A minibinder for a bacterial DUF6881 domain-containing protein

The target, a bacterial DUF6881 domain-containing protein: MKCEWLHDDENDPILIYSEMDDERYEVRKIEFYRDGRYGYAYEAVEVGGSGLGEVPVPTIEEIAEDEFGHFVPMKISKEDFEKVWKGIVPE

The starting binder, 93 residues long: SEEEEKRIVKEFKQEGKALIEKYKERAKREGVSKELAQELGEEFFDIVEKYRAKGLPKKEIELFLFLNQYILRKLMYKVDKEGYRRFIKKAKQ

Co-folded model of the target and the binder:
Amino acid sequence: MKCEWLHDDENDPILIYSEMDDERYEVRKIEFYRDGRYGYAYEAVEVGGSGLGEVPVPTIEEIAEDEFGHFVPMKISKEDFEKVWKGIVPE
Amino acid sequence: SEEEEKRIVKEFKQEGKALIEKYKERAKREGVSKELAQELGEEFFDIVEKYRAKGLPKKEIELFLFLNQYILRKLMYKVDKEGYRRFIKKAKQ
């Protein structure tokens, strides 16, 4: 999943990429900030203030319907996620 | 009813957001601490118990935690990682 987050806080991500398992728990995550900083997480690894969620990722519809958050979620392919991941995370 | 459930969900979200704003303001005055994080968690569970008794679906608690994860990380996870994990685990019941 690729999710844009519309807000004015420089200390929160503006773009979030999440890969999840069949139960919708995050297994890999990438977060981008307005100033070009980024973070990522997988397994026990947490970089740049990122971390895997401990609740299931909601559906695209549930995230988009939130009145308070101003999230713009979309489904992406595994190939799209992998391209972003390989560009950020060291082997 | 379906209309009653929608109202309960909306009220829960509003009360939960108000709680988060309350603790954001407190953190600005006092800084973030384990004590603040513990108090936030306790008040949140009071809200959860209130709305669960009215019929709030469990999924709405998980949805709320997901949608507010970034502020909750700032207020709770950074100062008490173990406490935050217990908080999430308890909320999932």

The target site has a hydrophobic stretch from Val55 to Pro58, with Ile63 and Phe71 nearby, and acidic residues including Asp9, Asp12, Glu31, Glu46 and Glu54. The binder meets it mainly through helix 3, with parts of helices 1 and 4. All structures and binding outcomes here are computed, not measured. Each variant is built on and compared with the incumbent, the best design so far.

The first variant changes binder phenylalanine 66 to tryptophan and isoleucine 88 to lysine. Phe66, on helix 3, lies against target Val55, Val57, Pro58 and Ile63, while Ile88, on helix 4, touches target Glu54. The pair yields a binder predicted to grip less firmly than the start, which stays. Trp66 leaves target Val55 and reaches Met1 and Phe71, and Lys88 forms a salt bridge with target Glu54. The larger ring may fit poorly, but either mutation could be responsible.

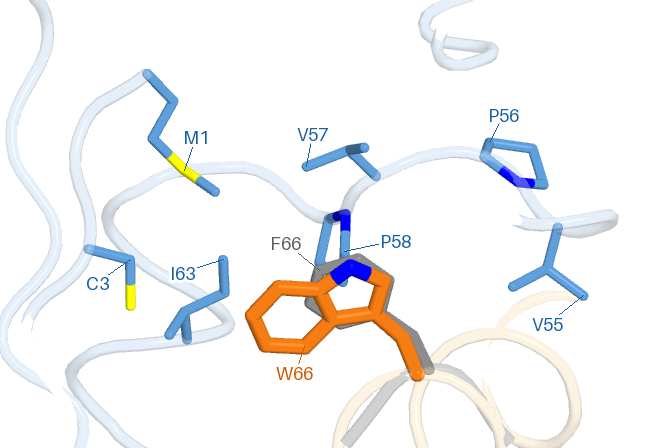
Binder phenylalanine 66 (gray) to tryptophan (orange), with target residues including Met1, Val55, Pro58 and Ile63 in blue. Only one of the repeated predictions is pictured each time, with dashes for its possible hydrogen bonds; the description keeps to bonds found in a majority of the models.

Next come binder lysine 10 to glutamine and tyrosine 77 to glutamate. Lys10, on helix 1, has no lasting partner, while Tyr77, on helix 3, hydrogen-bonds to target Glu46. The prediction is probably a neutral change, and neither is kept. Gln10 grazes target Glu67 and Glu77 loses the hydrogen bond, suggesting that bond is dispensable here.

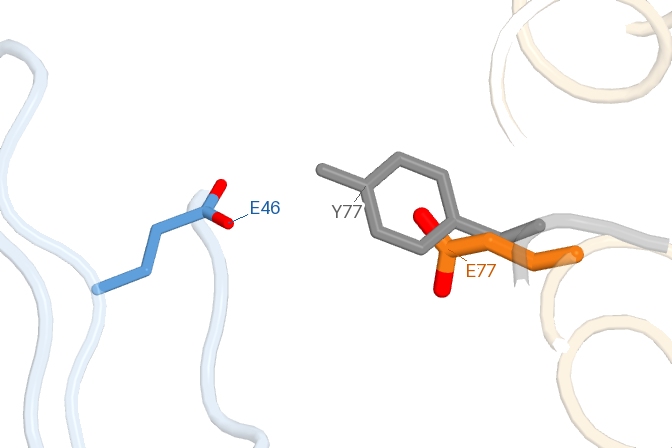
Binder tyrosine 77 to glutamate, beside target Glu46.

Binder phenylalanine 66 to isoleucine, at the hydrophobic stretch, is paired with lysine 92 to arginine. Lys92, on helix 4, touches target Val55 and hydrogen-bonds to target Tyr25 and the Glu54 backbone. When these are modeled, the complex is greatly destabilized, and both are dropped. Arg92 preserves the lysine's contacts, but Ile66 loses target Val57 and Ile63, so the missing ring is the likelier cause.

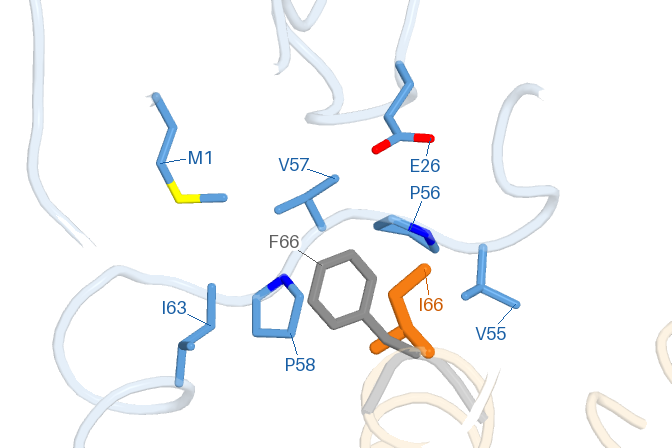
Binder phenylalanine 66 to isoleucine, with target Val55, Val57, Pro58 and Ile63.

Binder leucine 63 to isoleucine alters a helix 3 residue resting on target Pro58. With this mutation the predicted hold tightens, and the variant becomes the incumbent. The isoleucine touches target Glu62 as well as Pro58, and binder Lys74 gains a hydrogen bond to the target's Asn11 backbone. Branching nearer the main chain may suit this surface better.

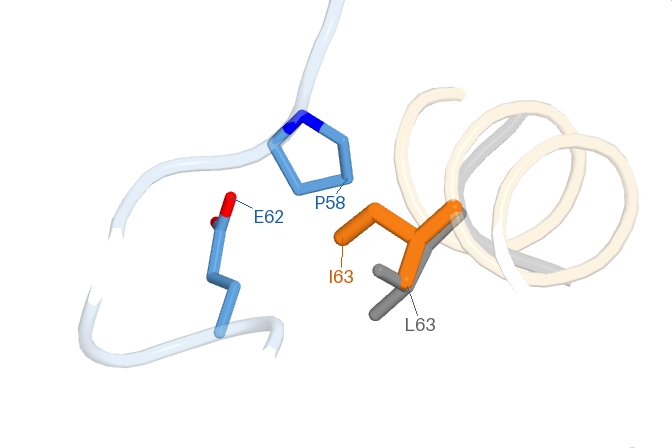
Binder leucine 63 to isoleucine, with target Pro58 and Glu62.

Binder phenylalanine 66 to tyrosine comes with lysine 78 to tyrosine, also on helix 3. Phe66 now contacts target Val57, Pro58 and Ile63, while Lys78 has no regular partner. The pair is predicted to strengthen binding, and both carry forward. Tyr66 keeps the same neighbors, and Tyr78 lies on target Gly49 and hydrogen-bonds to its backbone. Glycine leaves its backbone accessible, plausibly suiting a flat ring with a hydroxyl, though either mutation may contribute.

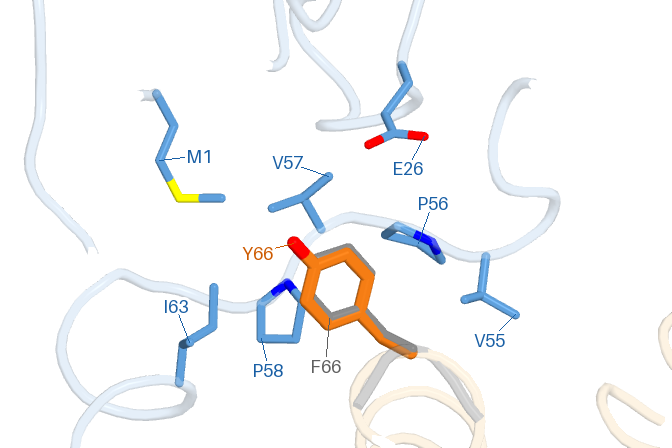
Binder phenylalanine 66 to tyrosine, with target Val57, Pro58 and Ile63.

Binder lysine 59 to histidine replaces a helix 3 residue salt-bridged to target Glu62. It yields a binder expected to grip about as firmly as the incumbent, which stays. His59 only brushes that glutamate, so the bridge seems to add little.

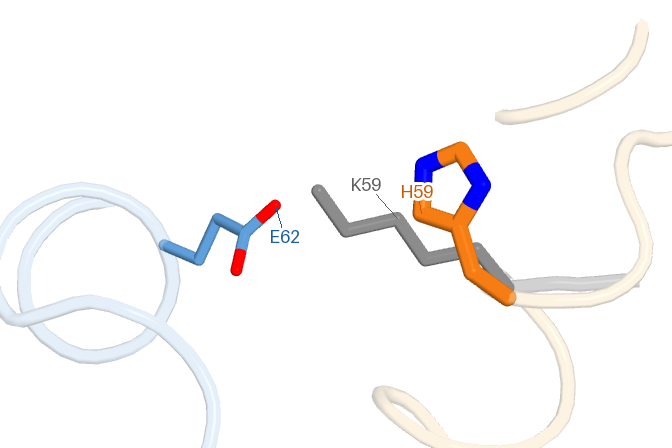
Binder lysine 59 to histidine, beside target Glu62.

Another variant changes binder lysine 13 to methionine and leucine 67 to proline. Lys13, on helix 1, grazes target Phe68, while Leu67, on helix 3, nestles against target Ile63, Asp66 and Phe71. The prediction is probably a far worse binder, and it is discarded. No reliable bound arrangement emerges, leaving the new contacts unknown. Proline lacks the backbone hydrogen a helix needs, so it may disrupt helix 3.

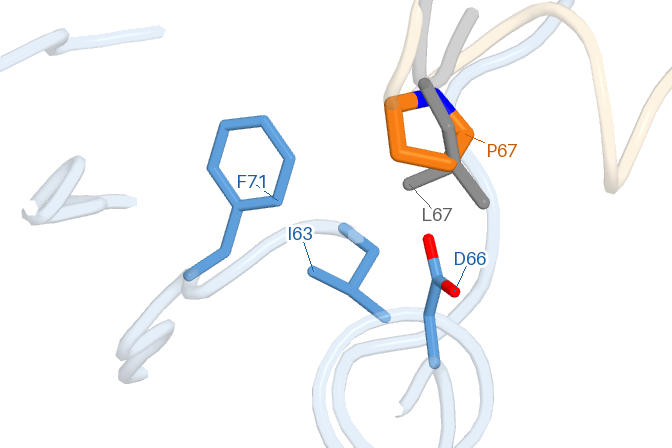
Binder leucine 67 to proline, with target Ile63, Asp66 and Phe71.

Binder arginine 73 to leucine accompanies isoleucine 88 to alanine. Arg73, on helix 3, sits near the target's positive Lys29, forms a salt bridge with its Glu31, and hydrogen-bonds to its Tyr33 and Gly49 backbone. Ile88 touches target Glu54. The modeled complex is greatly destabilized, and neither is kept. Ala88 still reaches that glutamate, but Leu73 has no stable contact, and binder Tyr77, Tyr78 and Lys92 lose hydrogen bonds. A hydrocarbon probably cannot support this polar network.

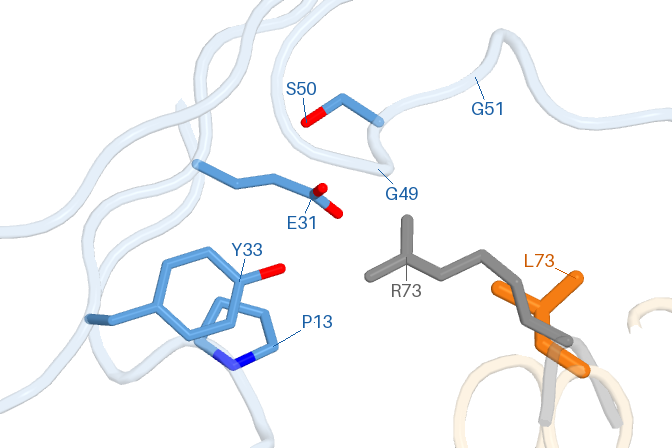
Binder arginine 73 to leucine, with target Glu31, Tyr33 and Gly49.

Binder leucine 65 to tyrosine changes a helix 3 residue lying against target Val55. The predicted hold loosens sharply, so leucine stays. Tyr65 still touches the valine, while binder Tyr70 loses target Ile16. Crowding by the ring is possible, but the contacts do not explain so large an effect.

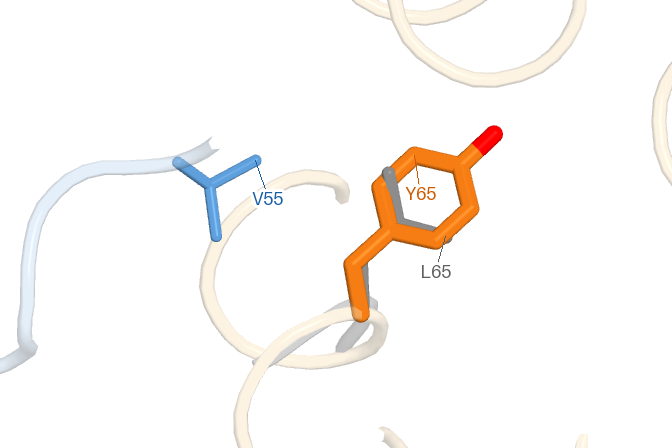
Binder leucine 65 to tyrosine, beside target Val55.

Binder leucine 36 to phenylalanine is combined with tyrosine 78 to lysine. Leu36, on helix 2, has no lasting target contact, while Tyr78 engages target Gly49. The pair is predicted to weaken binding and is set aside. Neither new residue holds the target, and binder Arg73 loses its bridge to target Glu31. This supports a useful role for Tyr78, although Phe36 could affect the fold.

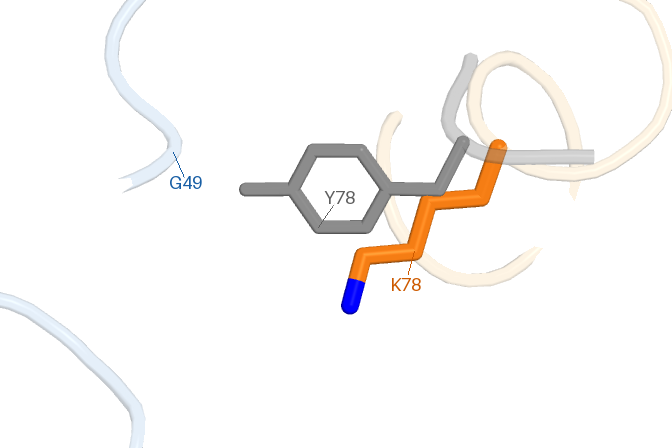
Binder tyrosine 78 to lysine, beside target Gly49.

Next are binder lysine 17 to phenylalanine and tyrosine 77 to asparagine. Lys17, on helix 1, rests on target Phe68, and Tyr77 both touches and hydrogen-bonds to target Glu46. They yield a binder predicted to grip less firmly than the incumbent, which remains. Phe17 adds target Gly69, but Asn77 disengages and binder Arg73 loses its bonds to target Glu31 and Gly49. Since replacing Tyr77 is tolerated in the glutamate variant, this wider disturbance may matter more.

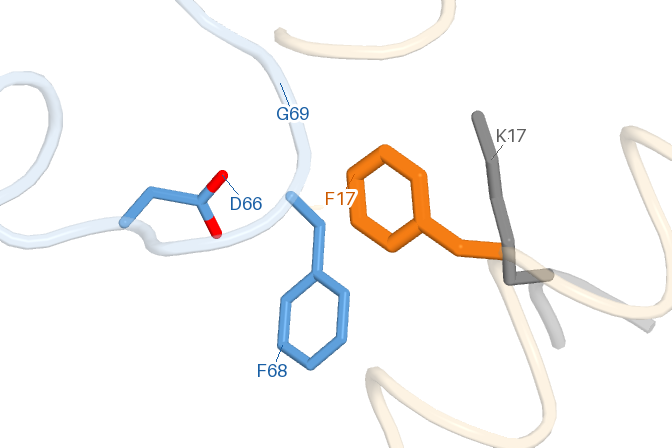
Binder lysine 17 to phenylalanine, with target Asp66, Phe68 and Gly69.

Binder leucine 67 to isoleucine and tyrosine 78 to aspartate alter the residues facing, respectively, target Ile63, Asp66 and Phe71, and target Gly49. The computed result is probably a worse binder, and it is not kept. Ile67 retains its neighbors, whereas Asp78 loses the glycine. That loss, or added negative charge near an acidic target, may be the reason.

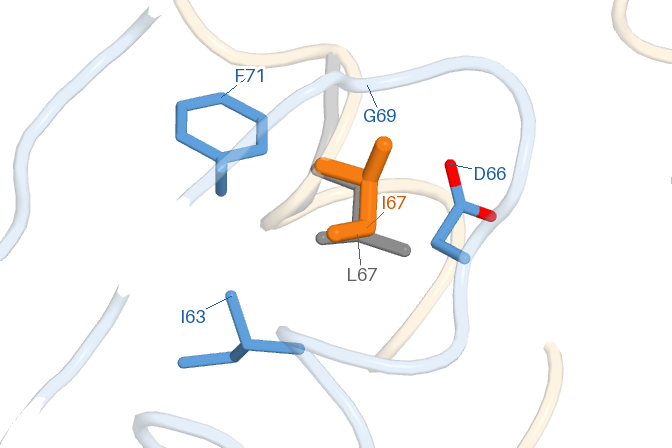
Binder leucine 67 to isoleucine, with target Ile63, Asp66 and Phe71.

On helix 4, binder arginine 85 to threonine joins lysine 92 to threonine. Arg85 forms a salt bridge with target Glu54, and Lys92 contacts target Tyr25, Glu54 and Val55. When these are modeled, the complex is stabilized, giving a new incumbent. Thr85 hydrogen-bonds to target Glu54, Thr92 only skims target Val55, and binder Tyr84 now settles against the glutamate. Shorter side chains may let the helix sit closer, though their separate effects are unknown.

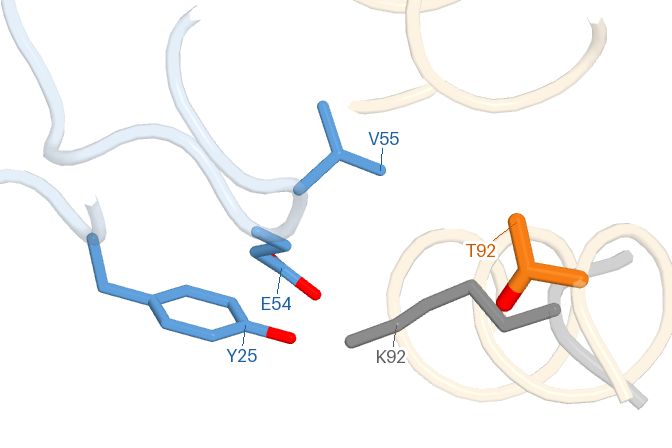
Binder lysine 92 to threonine, with target Tyr25, Glu54 and Val55.

Binder tyrosine 84 to phenylalanine removes the hydroxyl from the ring resting on target Glu54. The predicted hold is essentially unchanged, and tyrosine stays. Phe84 makes the same contact, suggesting the ring suffices.

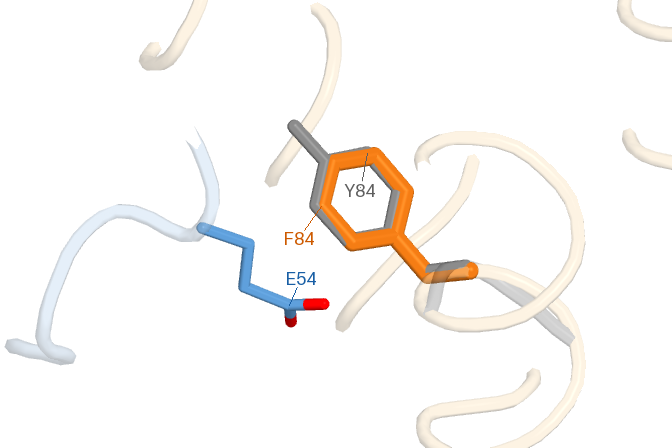
Binder tyrosine 84 to phenylalanine, beside target Glu54.

Binder arginine 73 to isoleucine replaces the partner of target Glu31 and the Gly49 backbone. It is predicted to weaken binding, so arginine remains. Ile73 finds no lasting partner, and binder Tyr77 and Tyr78 lose their packing against the target. This single mutation strengthens the inference that the position needs a long, charged hydrogen-bond donor.

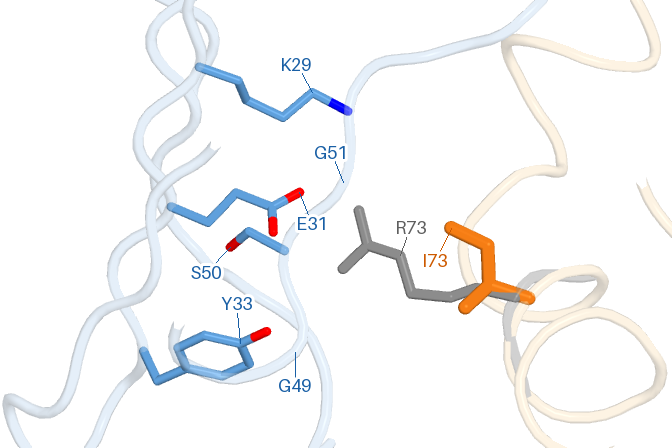
Binder arginine 73 to isoleucine, with target Lys29, Glu31 and Gly49.

Binder glutamate 42 to asparagine changes a helix 2 residue with no regular target contact. It yields a binder expected to grip about as firmly, and is not adopted. Asn42 also stays clear of the target, which probably explains the result.

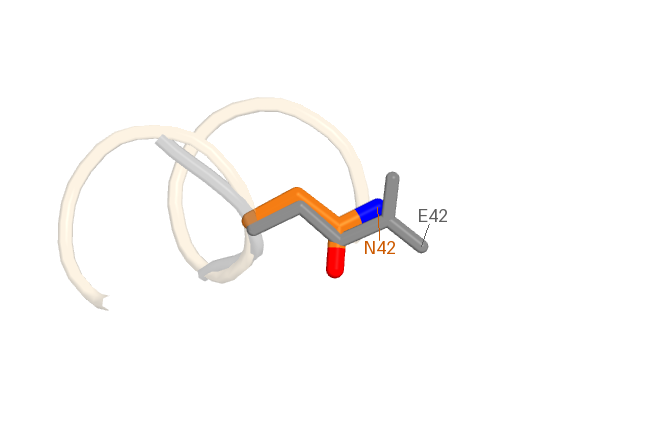
Binder glutamate 42 to asparagine, with no target residue near enough to draw.

On helix 3, binder glutamine 69 to leucine accompanies lysine 74 to arginine. Gln69 hydrogen-bonds to target Lys29, and Lys74 forms salt bridges with target Asp9 and Asp12. The prediction is probably a worse binder, so both are dropped. Arg74 keeps the bridges, while Leu69 merely brushes the target lysine, making the lost hydrogen bond the likelier cause.

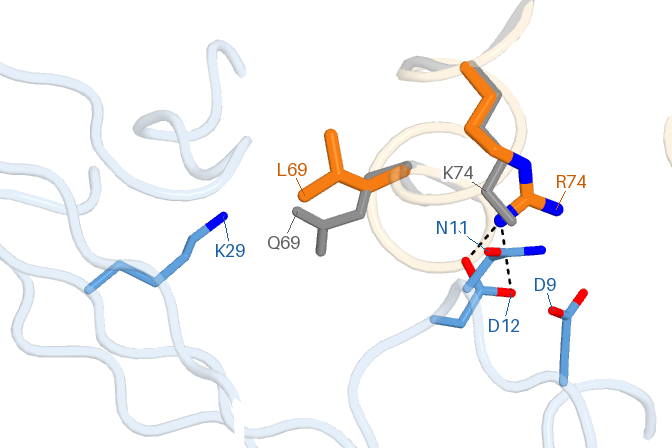
Binder glutamine 69 to leucine and lysine 74 to arginine, with target Asp9, Asp12 and Lys29.

Binder arginine 26 to lysine alters a helix 1 residue without a lasting target partner. The modeled complex is essentially unaffected, and arginine stays. Lys26 keeps the charge and also makes no stable contact, so the interface presumably sees little difference.

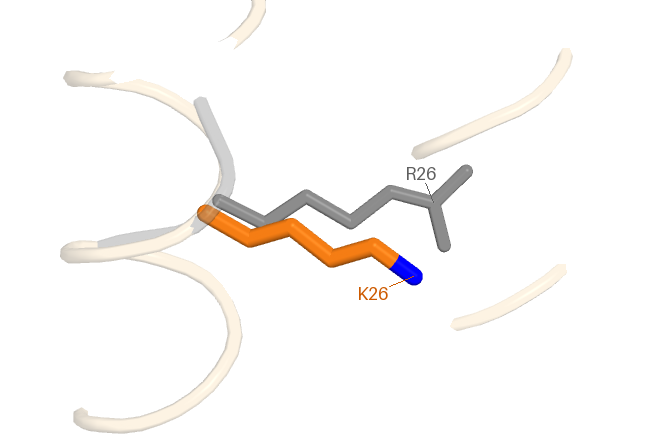
Binder arginine 26 to lysine, with no target residue near enough to draw.

The best design carries leucine 63 to isoleucine, phenylalanine 66 to tyrosine, lysine 78 to tyrosine, arginine 85 to threonine and lysine 92 to threonine. It is predicted to bind far better than the start, through a confidently modeled interface.

Its sequence: SEEEEKRIVKEFKQEGKALIEKYKERAKREGVSKELAQELGEEFFDIVEKYRAKGLPKKEIEIFLYLNQYILRKLMYYVDKEGYTRFIKKATQ

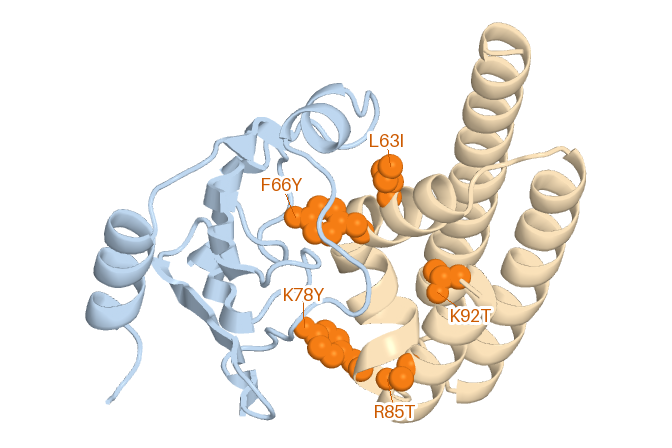
The whole final complex, with the target pale blue, the binder pale orange and side chains that differ from the start as orange spheres.

The predictions favor a binder whose helix 3 closely matches the target's hydrophobic stretch and its surroundings: isoleucine at 63, leucines at 65 and 67, and a six-membered aromatic ring at 66. Farther along, they favor polar partners, with binder Gln69 for target Lys29, binder Arg73 for target Glu31, and binder Tyr78 for target Gly49. Binder Tyr70 and a positive charge at 74 also sit in the interface, though neither is tested by removal. On helix 4, threonines at 85 and 92 are favored as a pair, and either tyrosine or phenylalanine serves at 84.

The predictions disfavor tyrosine at binder position 65 and aliphatic residues at 73. With less certainty, because the mutations come in pairs, they also argue against tryptophan or isoleucine at 66, proline at 67, leucine at 69, and lysine or aspartate at 78.